Side-chain changes in a minibinder against an archaeal protein

We start with a 69-residue helical minibinder, set against a 6-pyruvoyl tetrahydropterin synthase family protein from a Candidatus Lokiarchaeota archaeon.

Here is the target: MGFKVVVKDSEIKFSACHFLKEPLKCSRIHGHNYYVSVEIESNLDENHFVVDFIELKQIVKSIVKPLDHFVLVPKYSKDLKITEKNESVKVVTESNKKYMFPKCDVKFLPLEATTSEILAKYIHSKLKELLPNKLITVRIEESKSTTAVFSDDGP

And here is the starting design: QLERLRARLRALRARLRELRRRRRKGGLSIKELIALLMAIDRVEQMILETERAIEQAEEEIARREGGNQ

Predicted structure:
Amino acid sequence: MGFKVVVKDSEIKFSACHFLKEPLKCSRIHGHNYYVSVEIESNLDENHFVVDFIELKQIVKSIVKPLDHFVLVPKYSKDLKITEKNESVKVVTESNKKYMFPKCDVKFLPLEATTSEILAKYIHSKLKELLPNKLITVRIEESKSTTAVFSDDGP
Amino acid sequence: QLERLRARLRALRARLRELRRRRRKGGLSIKELIALLMAIDRVEQMILETERAIEQAEEEIARREGGNQ
């Protein structure tokens, strides 16, 4: 139980491409504009704040920015064979589709998948390292009608 | 060579621990914190790349040894 601050802003976003494990016709590489919002819950400090929300907004922007304009590659995926040579990354799917990218276009993530649920958890982990004593909820929207959410377990 | 990659990985992990310690210590302006977060991201990316290179080298060695049978 505690007080909450929510940071939601149209500027807290990233655009990225990723791979899906989908039915054959929906397995094409594609991208999204992802909008991110963050909720922090805690007791108030001596100045009656949960957290400085202006600083929190800037921190969240800086955490999502490294994902922006990349092909997101989940390093621990069991469904993709990923090979690196010099300046190229090759990705081979279960159906033997082959993709080749310049290394500079690729962002490796220590994840098994790049679904919005997993990305929310990833962003949460970055925030938790900064705010270990706060309850944190991360929300990611790919569209107006869908939101993926990752939150700490409550007390 | 595999030994070089492993040494690189150890150095990168040490650097990451140092950067994370600086983050936890606090006392940084917001500009300094953002720069530190970007530095952490760069080192994390280099770690992932080096880990993959090690895995590829290990798979190649195993393939050569298994292929002789």
């Amino acid at each position: 139980m505690g007080f909450k601050v929510v940071v939601k802003d149209s500027e807290i976003k990233f655009s990225a491409c990723h791979f899906l494990k989908e039915p054959l016709k929906c397995s094409r590489i594609h991208g999204h504009n992802y909008y991110v919002s963050v909720e922090i819950e805690s007791n108030l400090d001596e100045n009656h704040f949960v957290v400085d929300f202006i600083e929190l907004k800037q921190i969240v922007k800086s955490i999502v920015k490294p994902l922006d304009h990349f092909v997101l590659v989940p390093k621990y995926s069991k469904d993709l064979k990923i090979t690196e040579k010099n300046e190229s990354v090759k990705v081979v799917t279960e159906s033997n589709k082959k993709y080749m990218f310049p290394k500079c276009d690729v962002k490796f993530l220590p994840l098994e998948a790049t679904t919005s649920e997993i990305l929310a958890k990833y962003i949460h982990s970055k925030l938790k390292e900064l705010l270990p004593n706060k309850l944190i909820t991360v929300r990611i929207e790919e569209s107006k009608s869908t939101t993926a959410v990752f939150s700490d377990d409550g007390p | 060579q595999l030994e070089r990659l492993r040494a690189r990985l150890r150095a990168l992990r040490a650097r990451l621990r140092e950067l994370r310690r600086r983050r936890r210590k606090g006392g940084l302006s917001i500009k300094e914190l953002i720069a530190l977060l970007m530095a952490i991201d760069r080192v994390e990316q280099m770690i992932l790349e080096t880990e993959r290179a090690i895995e590829q080298a290990e798979e190649e060695i195993a393939r050569r040894e298994g292929g002789n049978q």

Every structure and binding outcome here is a prediction, with no measurement behind it.

The binder's first helix brings R20 and R23 up to target E129. Its second helix makes most of the contacts, running from target I59, past P66 and F108, to the strand carrying T83 and E84. We compare each mutant with the running best, initially this design, and keep its changes only if it does better.

1. Binding to the target under E44K+E49Q is predicted to be impaired. The original glutamates form salt bridges with target K126 and K103, respectively. Reversing one charge and removing the other may cost that attraction, but the mutant cannot be placed reliably.

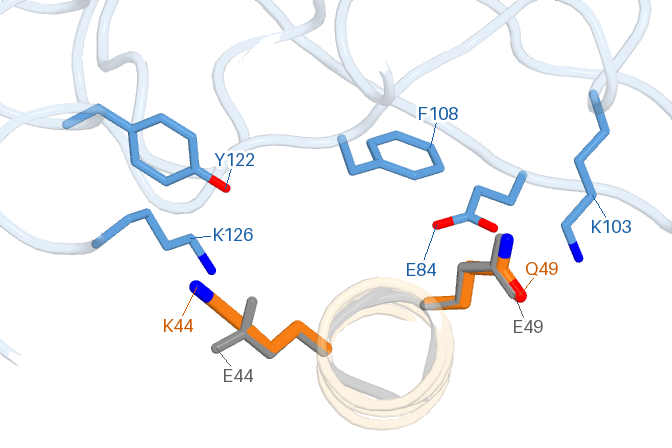
E44K+E49Q is laid onto the earlier pose near target K126, K103 and F108, with old side chains gray, new ones orange and target residues blue. The close-ups each come from a single predicted structure, whose polar contacts are dashed; a bond that most other predictions lack is treated as absent in the text.

2. The R23K+L37V+M38I mutant shows reduced predicted binding. The old side chains rest on target E129, L130 and P66. Valine and isoleucine branch near the backbone and may suit the helix less well, though we have no trustworthy pose to check.

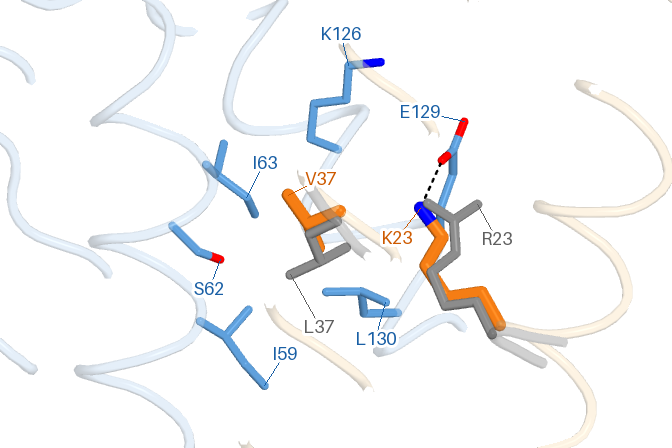
R23K and L37V appear with target I63, E129 and L130.

3. The complex with the R23K+E44D mutant is expected to hold less tightly than the running best. Both charges survive, but shorter side chains may struggle to reach target E129 and K126. Again, the new contacts are uncertain.

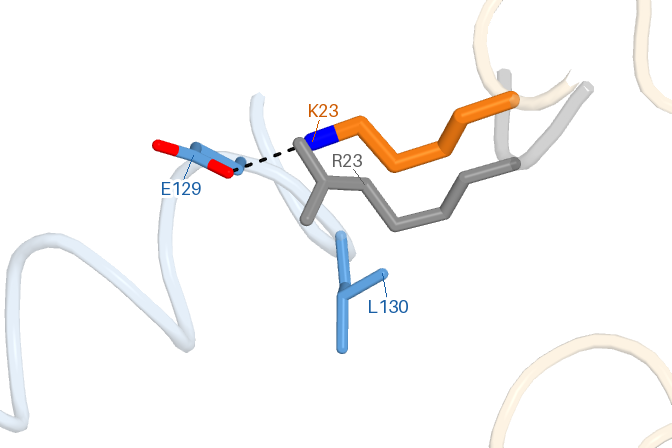
R23K is shown beside target E129 and L130.

4. Modelled binding under I30V+L33A+R52I is greatly improved, and this becomes the running best. Binder R52 hydrogen-bonds to the backbone of target I82, whereas isoleucine nestles among target K75, I82, T83 and F108. Binder positions 30 and 33 both leave target I59, with A33 meeting target L130, and binder E44 gains a hydrogen bond to target Y122. Better nonpolar packing is a plausible reason, but we cannot credit any one change.

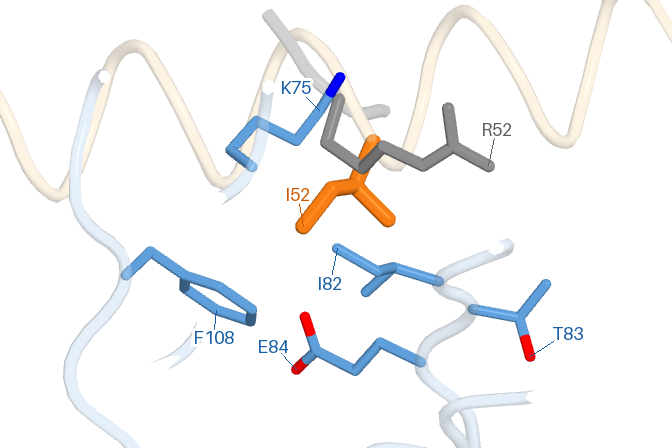
R52I is shown among target K75, I82, T83, E84 and F108.

5. The R23A+I52K+Q56K mutant shows reduced computed binding. Lysine at 52 trades the isoleucine's packing for a salt bridge with target E84. Binder positions 23 and 56 lose their hydrogen bonds to the target backbone, and the new ion pair apparently fails to compensate.

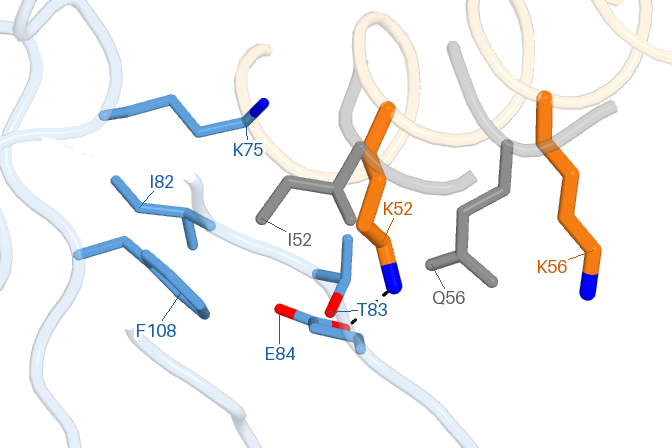
I52K and Q56K appear with target I82, T83 and E84.

6. The complex with the V30L+L48A+E49H mutant is predicted to be less tight than the running best. Binder L48 fills a patch of target K75, Y76, F108, L109 and P110, while alanine reaches only K75 and F108. That loss probably outweighs L30 reaching target I59 and H49 hydrogen-bonding to target E84.

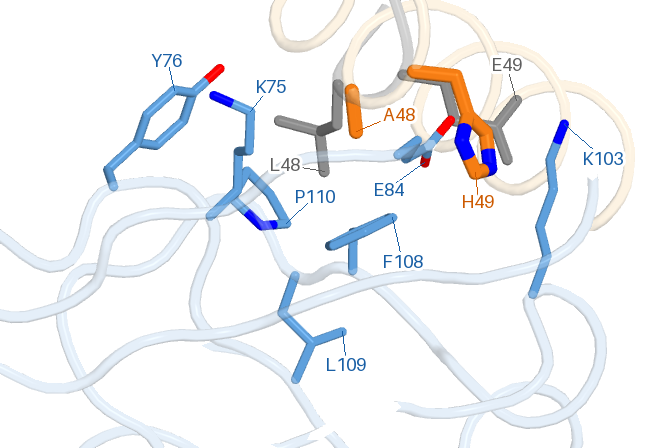
L48A and E49H appear with target K75, E84, F108 and P110.

7. Predicted binding under R23D+L48P is severely impaired. No dependable pose emerges, so we reason from chemistry: aspartate brings a negative charge toward target E129, and proline replaces a well-packed leucine with a residue that disrupts helices.

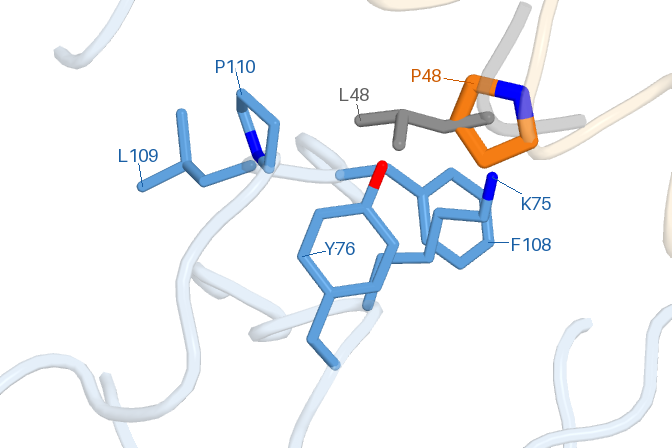
L48P is shown with target Y76, F108 and P110.

8. The V30L+D41E+E55Q mutant shows reduced modelled binding. Binder L30 reaches target I59, and E41 keeps the salt bridge to target K107. But neutralizing the binder's E55 removes its bridge to target K75, and binder E44 loses its hydrogen bond to target Y122. Those polar losses may be responsible.

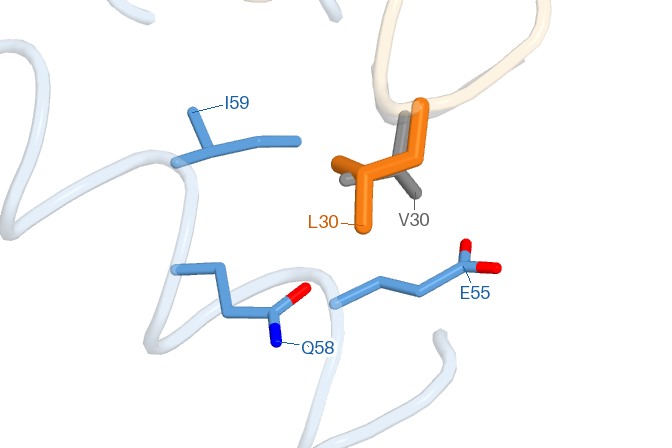
V30L is shown against target E55, Q58 and I59.

9. The complex with the R23L+V30N+I52S mutant is expected to hold about as tightly as the running best, so we leave these changes behind. Leucine still lies against target E129 and L130, asparagine hydrogen-bonds to target Q58, and serine to target K75 and E84. Hydrogen bonds may therefore stand in for some packing at binder position 52.

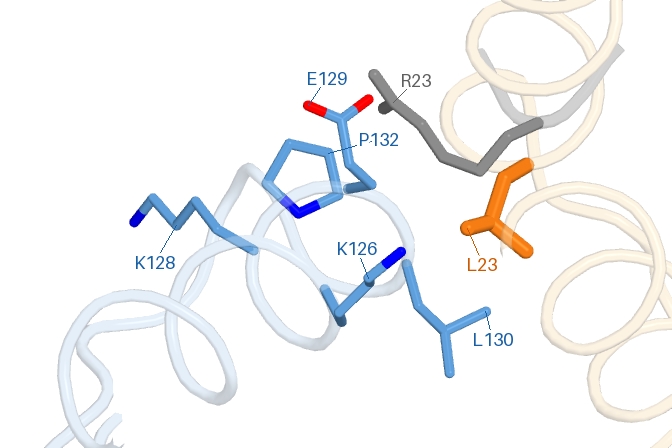
R23L appears near target K126, E129 and L130.

10. Computed binding under D41P+E59Y is strongly impaired. Proline still touches target P66 but cannot pair with K107, and tyrosine gives up the salt bridge to target K81. Lost charge pairing and a strained helix could both contribute.

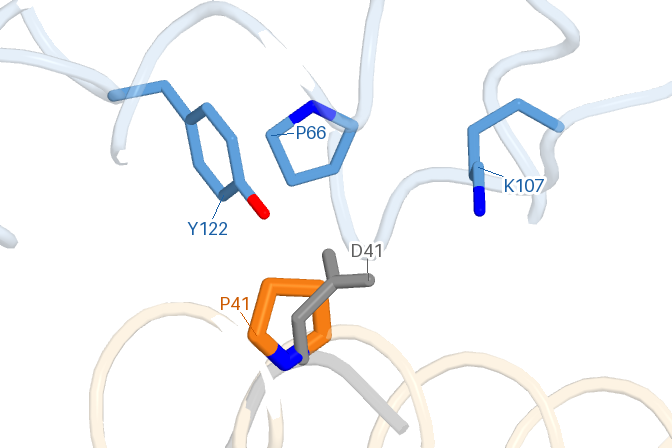
D41P is shown with target P66, K107 and Y122.

11. The R23K+Q56K mutant shows essentially unchanged predicted binding. Binder K23 swaps a hydrogen bond to the backbone of target E129 for a salt bridge, while K56 only grazes target E84 and K85. The glutamine's hold on that strand seems dispensable here.

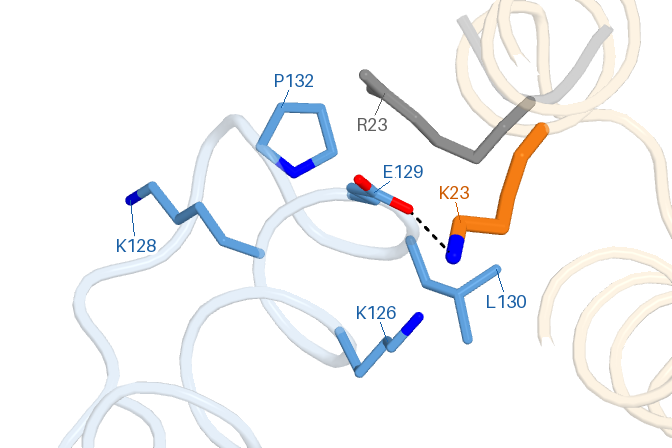
R23K appears near target K126, E129 and L130.

12. The complex with the R20H+Q45Y+L48V mutant is modelled as far less tight than the running best. Histidine loses the salt bridge to target E129, tyrosine loses the hydrogen bond to the backbone of target F108, and valine falls short of target Y76 and L109. These losses probably add up.

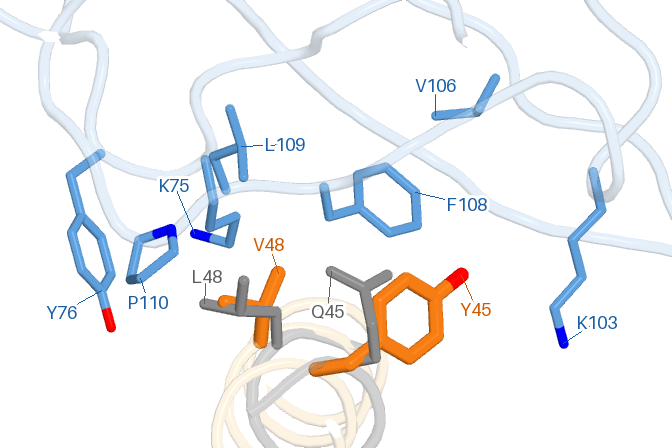
Q45Y and L48V appear with target Y76, F108, L109 and P110.

13. Binding under R23A+V30L is predicted to be improved, and we carry both changes forward. Leucine adds target I59 to the valine's contacts with target E55 and Q58. Alanine still touches target E129, though it loses the hydrogen bond there and the contact with target L130. The added nonpolar packing may help, as may two good helix formers. Notice that each change also occurs in a losing mutant, in different company.

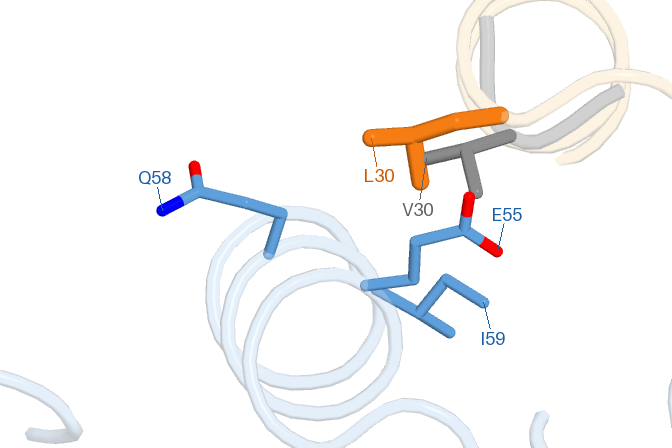
V30L is shown against target E55, Q58 and I59.

14. The D41A+L48P mutant shows reduced computed binding. Alanine cannot form the salt bridge to target K107, and proline lets go of target Y76, L109 and P110. Thinner packing, lost charge and helix strain are all plausible costs.

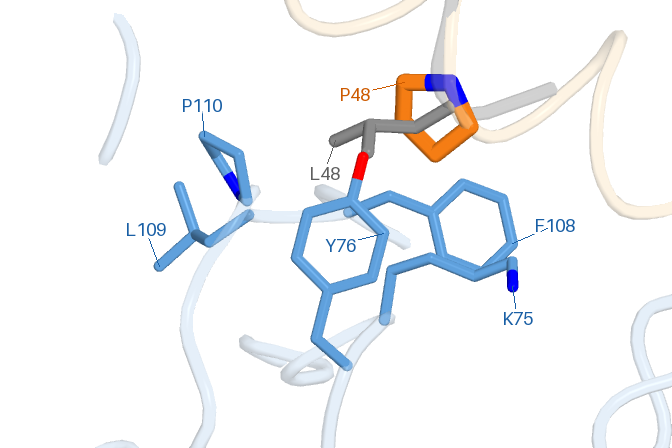
L48P appears with target K75, Y76, F108 and P110.

15. The complex with the R20K+V43T mutant is predicted to be about as tight as the running best. Lysine keeps the salt bridge to target E129, suggesting either positive side chain serves. Binder position 43 has no lasting target contact before or after.

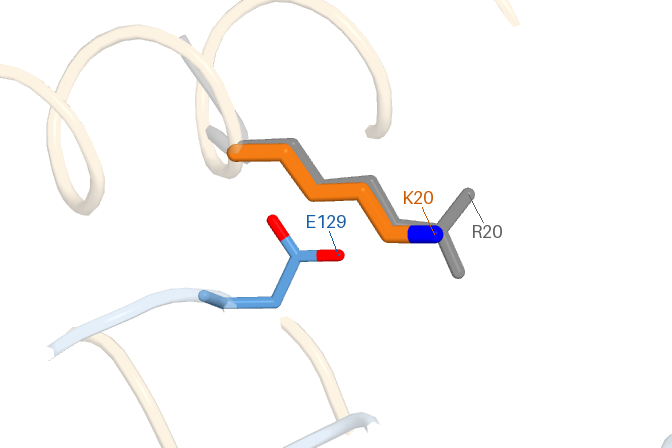
R20K is shown beside target E129.

16. Modelled binding under L30T+E49N is roughly preserved. Threonine leaves target I59 but hydrogen-bonds to target E55, perhaps a fair exchange on this partly polar surface. Asparagine only brushes target F108, where the glutamate rests against it.

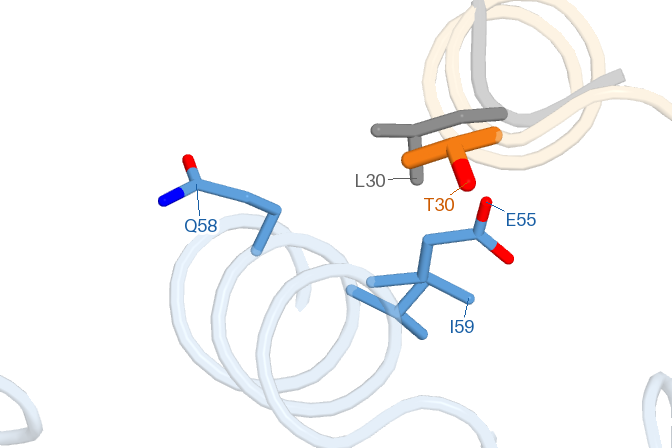
L30T is shown with target E55, Q58 and I59.

17. The E51P+Q56R mutant shows reduced predicted binding. Neither new residue holds on to the target, so hydrogen bonds to target Y76 and the E84 backbone disappear. Binder I52 also slips off target I82 and F108, which suggests that proline disturbs this stretch of helix.

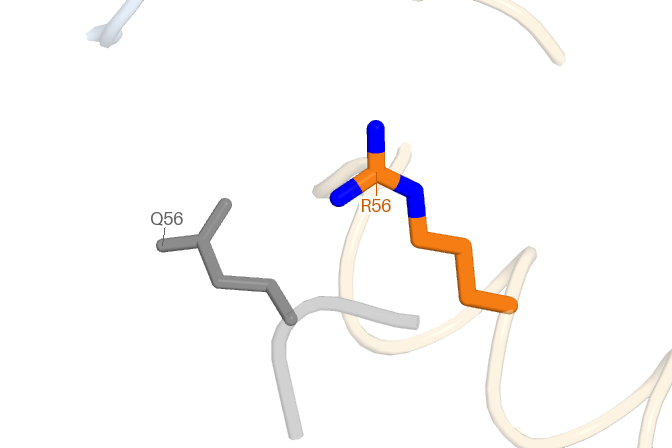
Q56R is shown with the old binder laid onto the new pose, and no target residue near enough to draw.

18. The complex with the L37W+I52L mutant is expected to hold less tightly than the running best. Tryptophan gains contacts, including a hydrogen bond to the backbone of target S62, but both it and binder A33 lose target L130. Leucine at 52 misses target F108. Fit may matter more here than bulk.

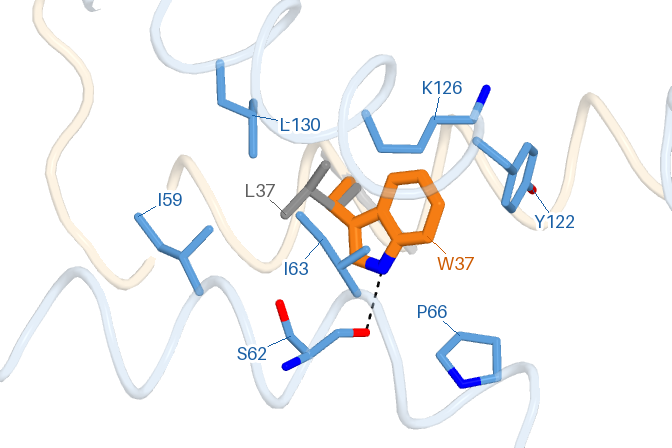
L37W appears among target S62, I63, P66, K126 and L130.

19. Computed binding under E49D+E55R+Q56E is impaired. Aspartate leaves target F108 and sits near the like-charged target E84. Arginine trades the salt bridge to target K75 for a hydrogen bond to the backbone of target I82, while binder position 56 keeps its own backbone partner. Poorer charge matching is a likely explanation.

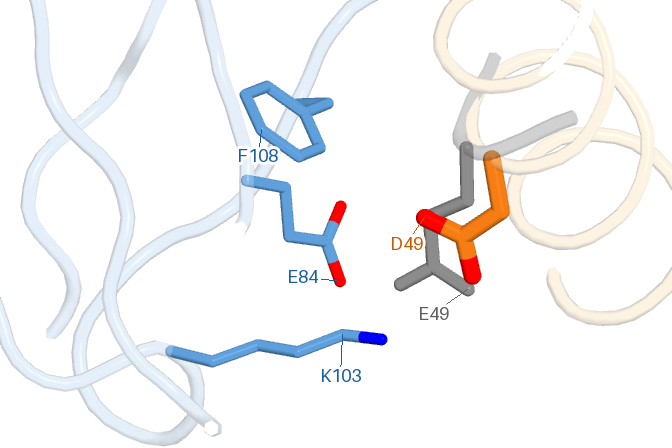
E49D is shown with target E84, K103 and F108.

The best design overall is therefore mutant 13, which differs from the start by R23A+I30L+L33A+R52I and is predicted to bind far better.

Here is its sequence: QLERLRARLRALRARLRELRRRARKGGLSLKEAIALLMAIDRVEQMILETEIAIEQAEEEIARREGGNQ

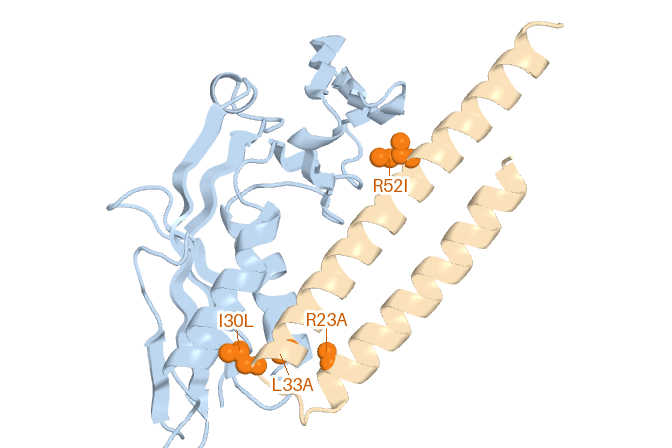
The whole final complex has the target in pale blue and the binder in pale orange, with side chains that differ from the start as orange spheres.

So what does this target want? The changes come in groups, so our reading of each position is an inference. The predictions favor an unbroken second helix with leucine at 48 against target Y76, F108 and P110, and leucine at 37 against target I63 and L130. Isoleucine at 52 packs well beside target I82 and F108, although serine is tolerated in one combination. They also favor acidic binder residues at 41, 44, 55 and 59, facing target K107, K126, K75 and K81, respectively, with binder Q45 and E51 hydrogen-bonding to the target's F108 backbone and Y76.

There is more freedom at binder positions 23 and 30, where alanine and leucine do best together, and position 20 accepts arginine or lysine. The predictions argue against proline in the second helix, a smaller side chain at 48, a bulky one at 37, and removing or reversing the negative charges that meet those target lysines.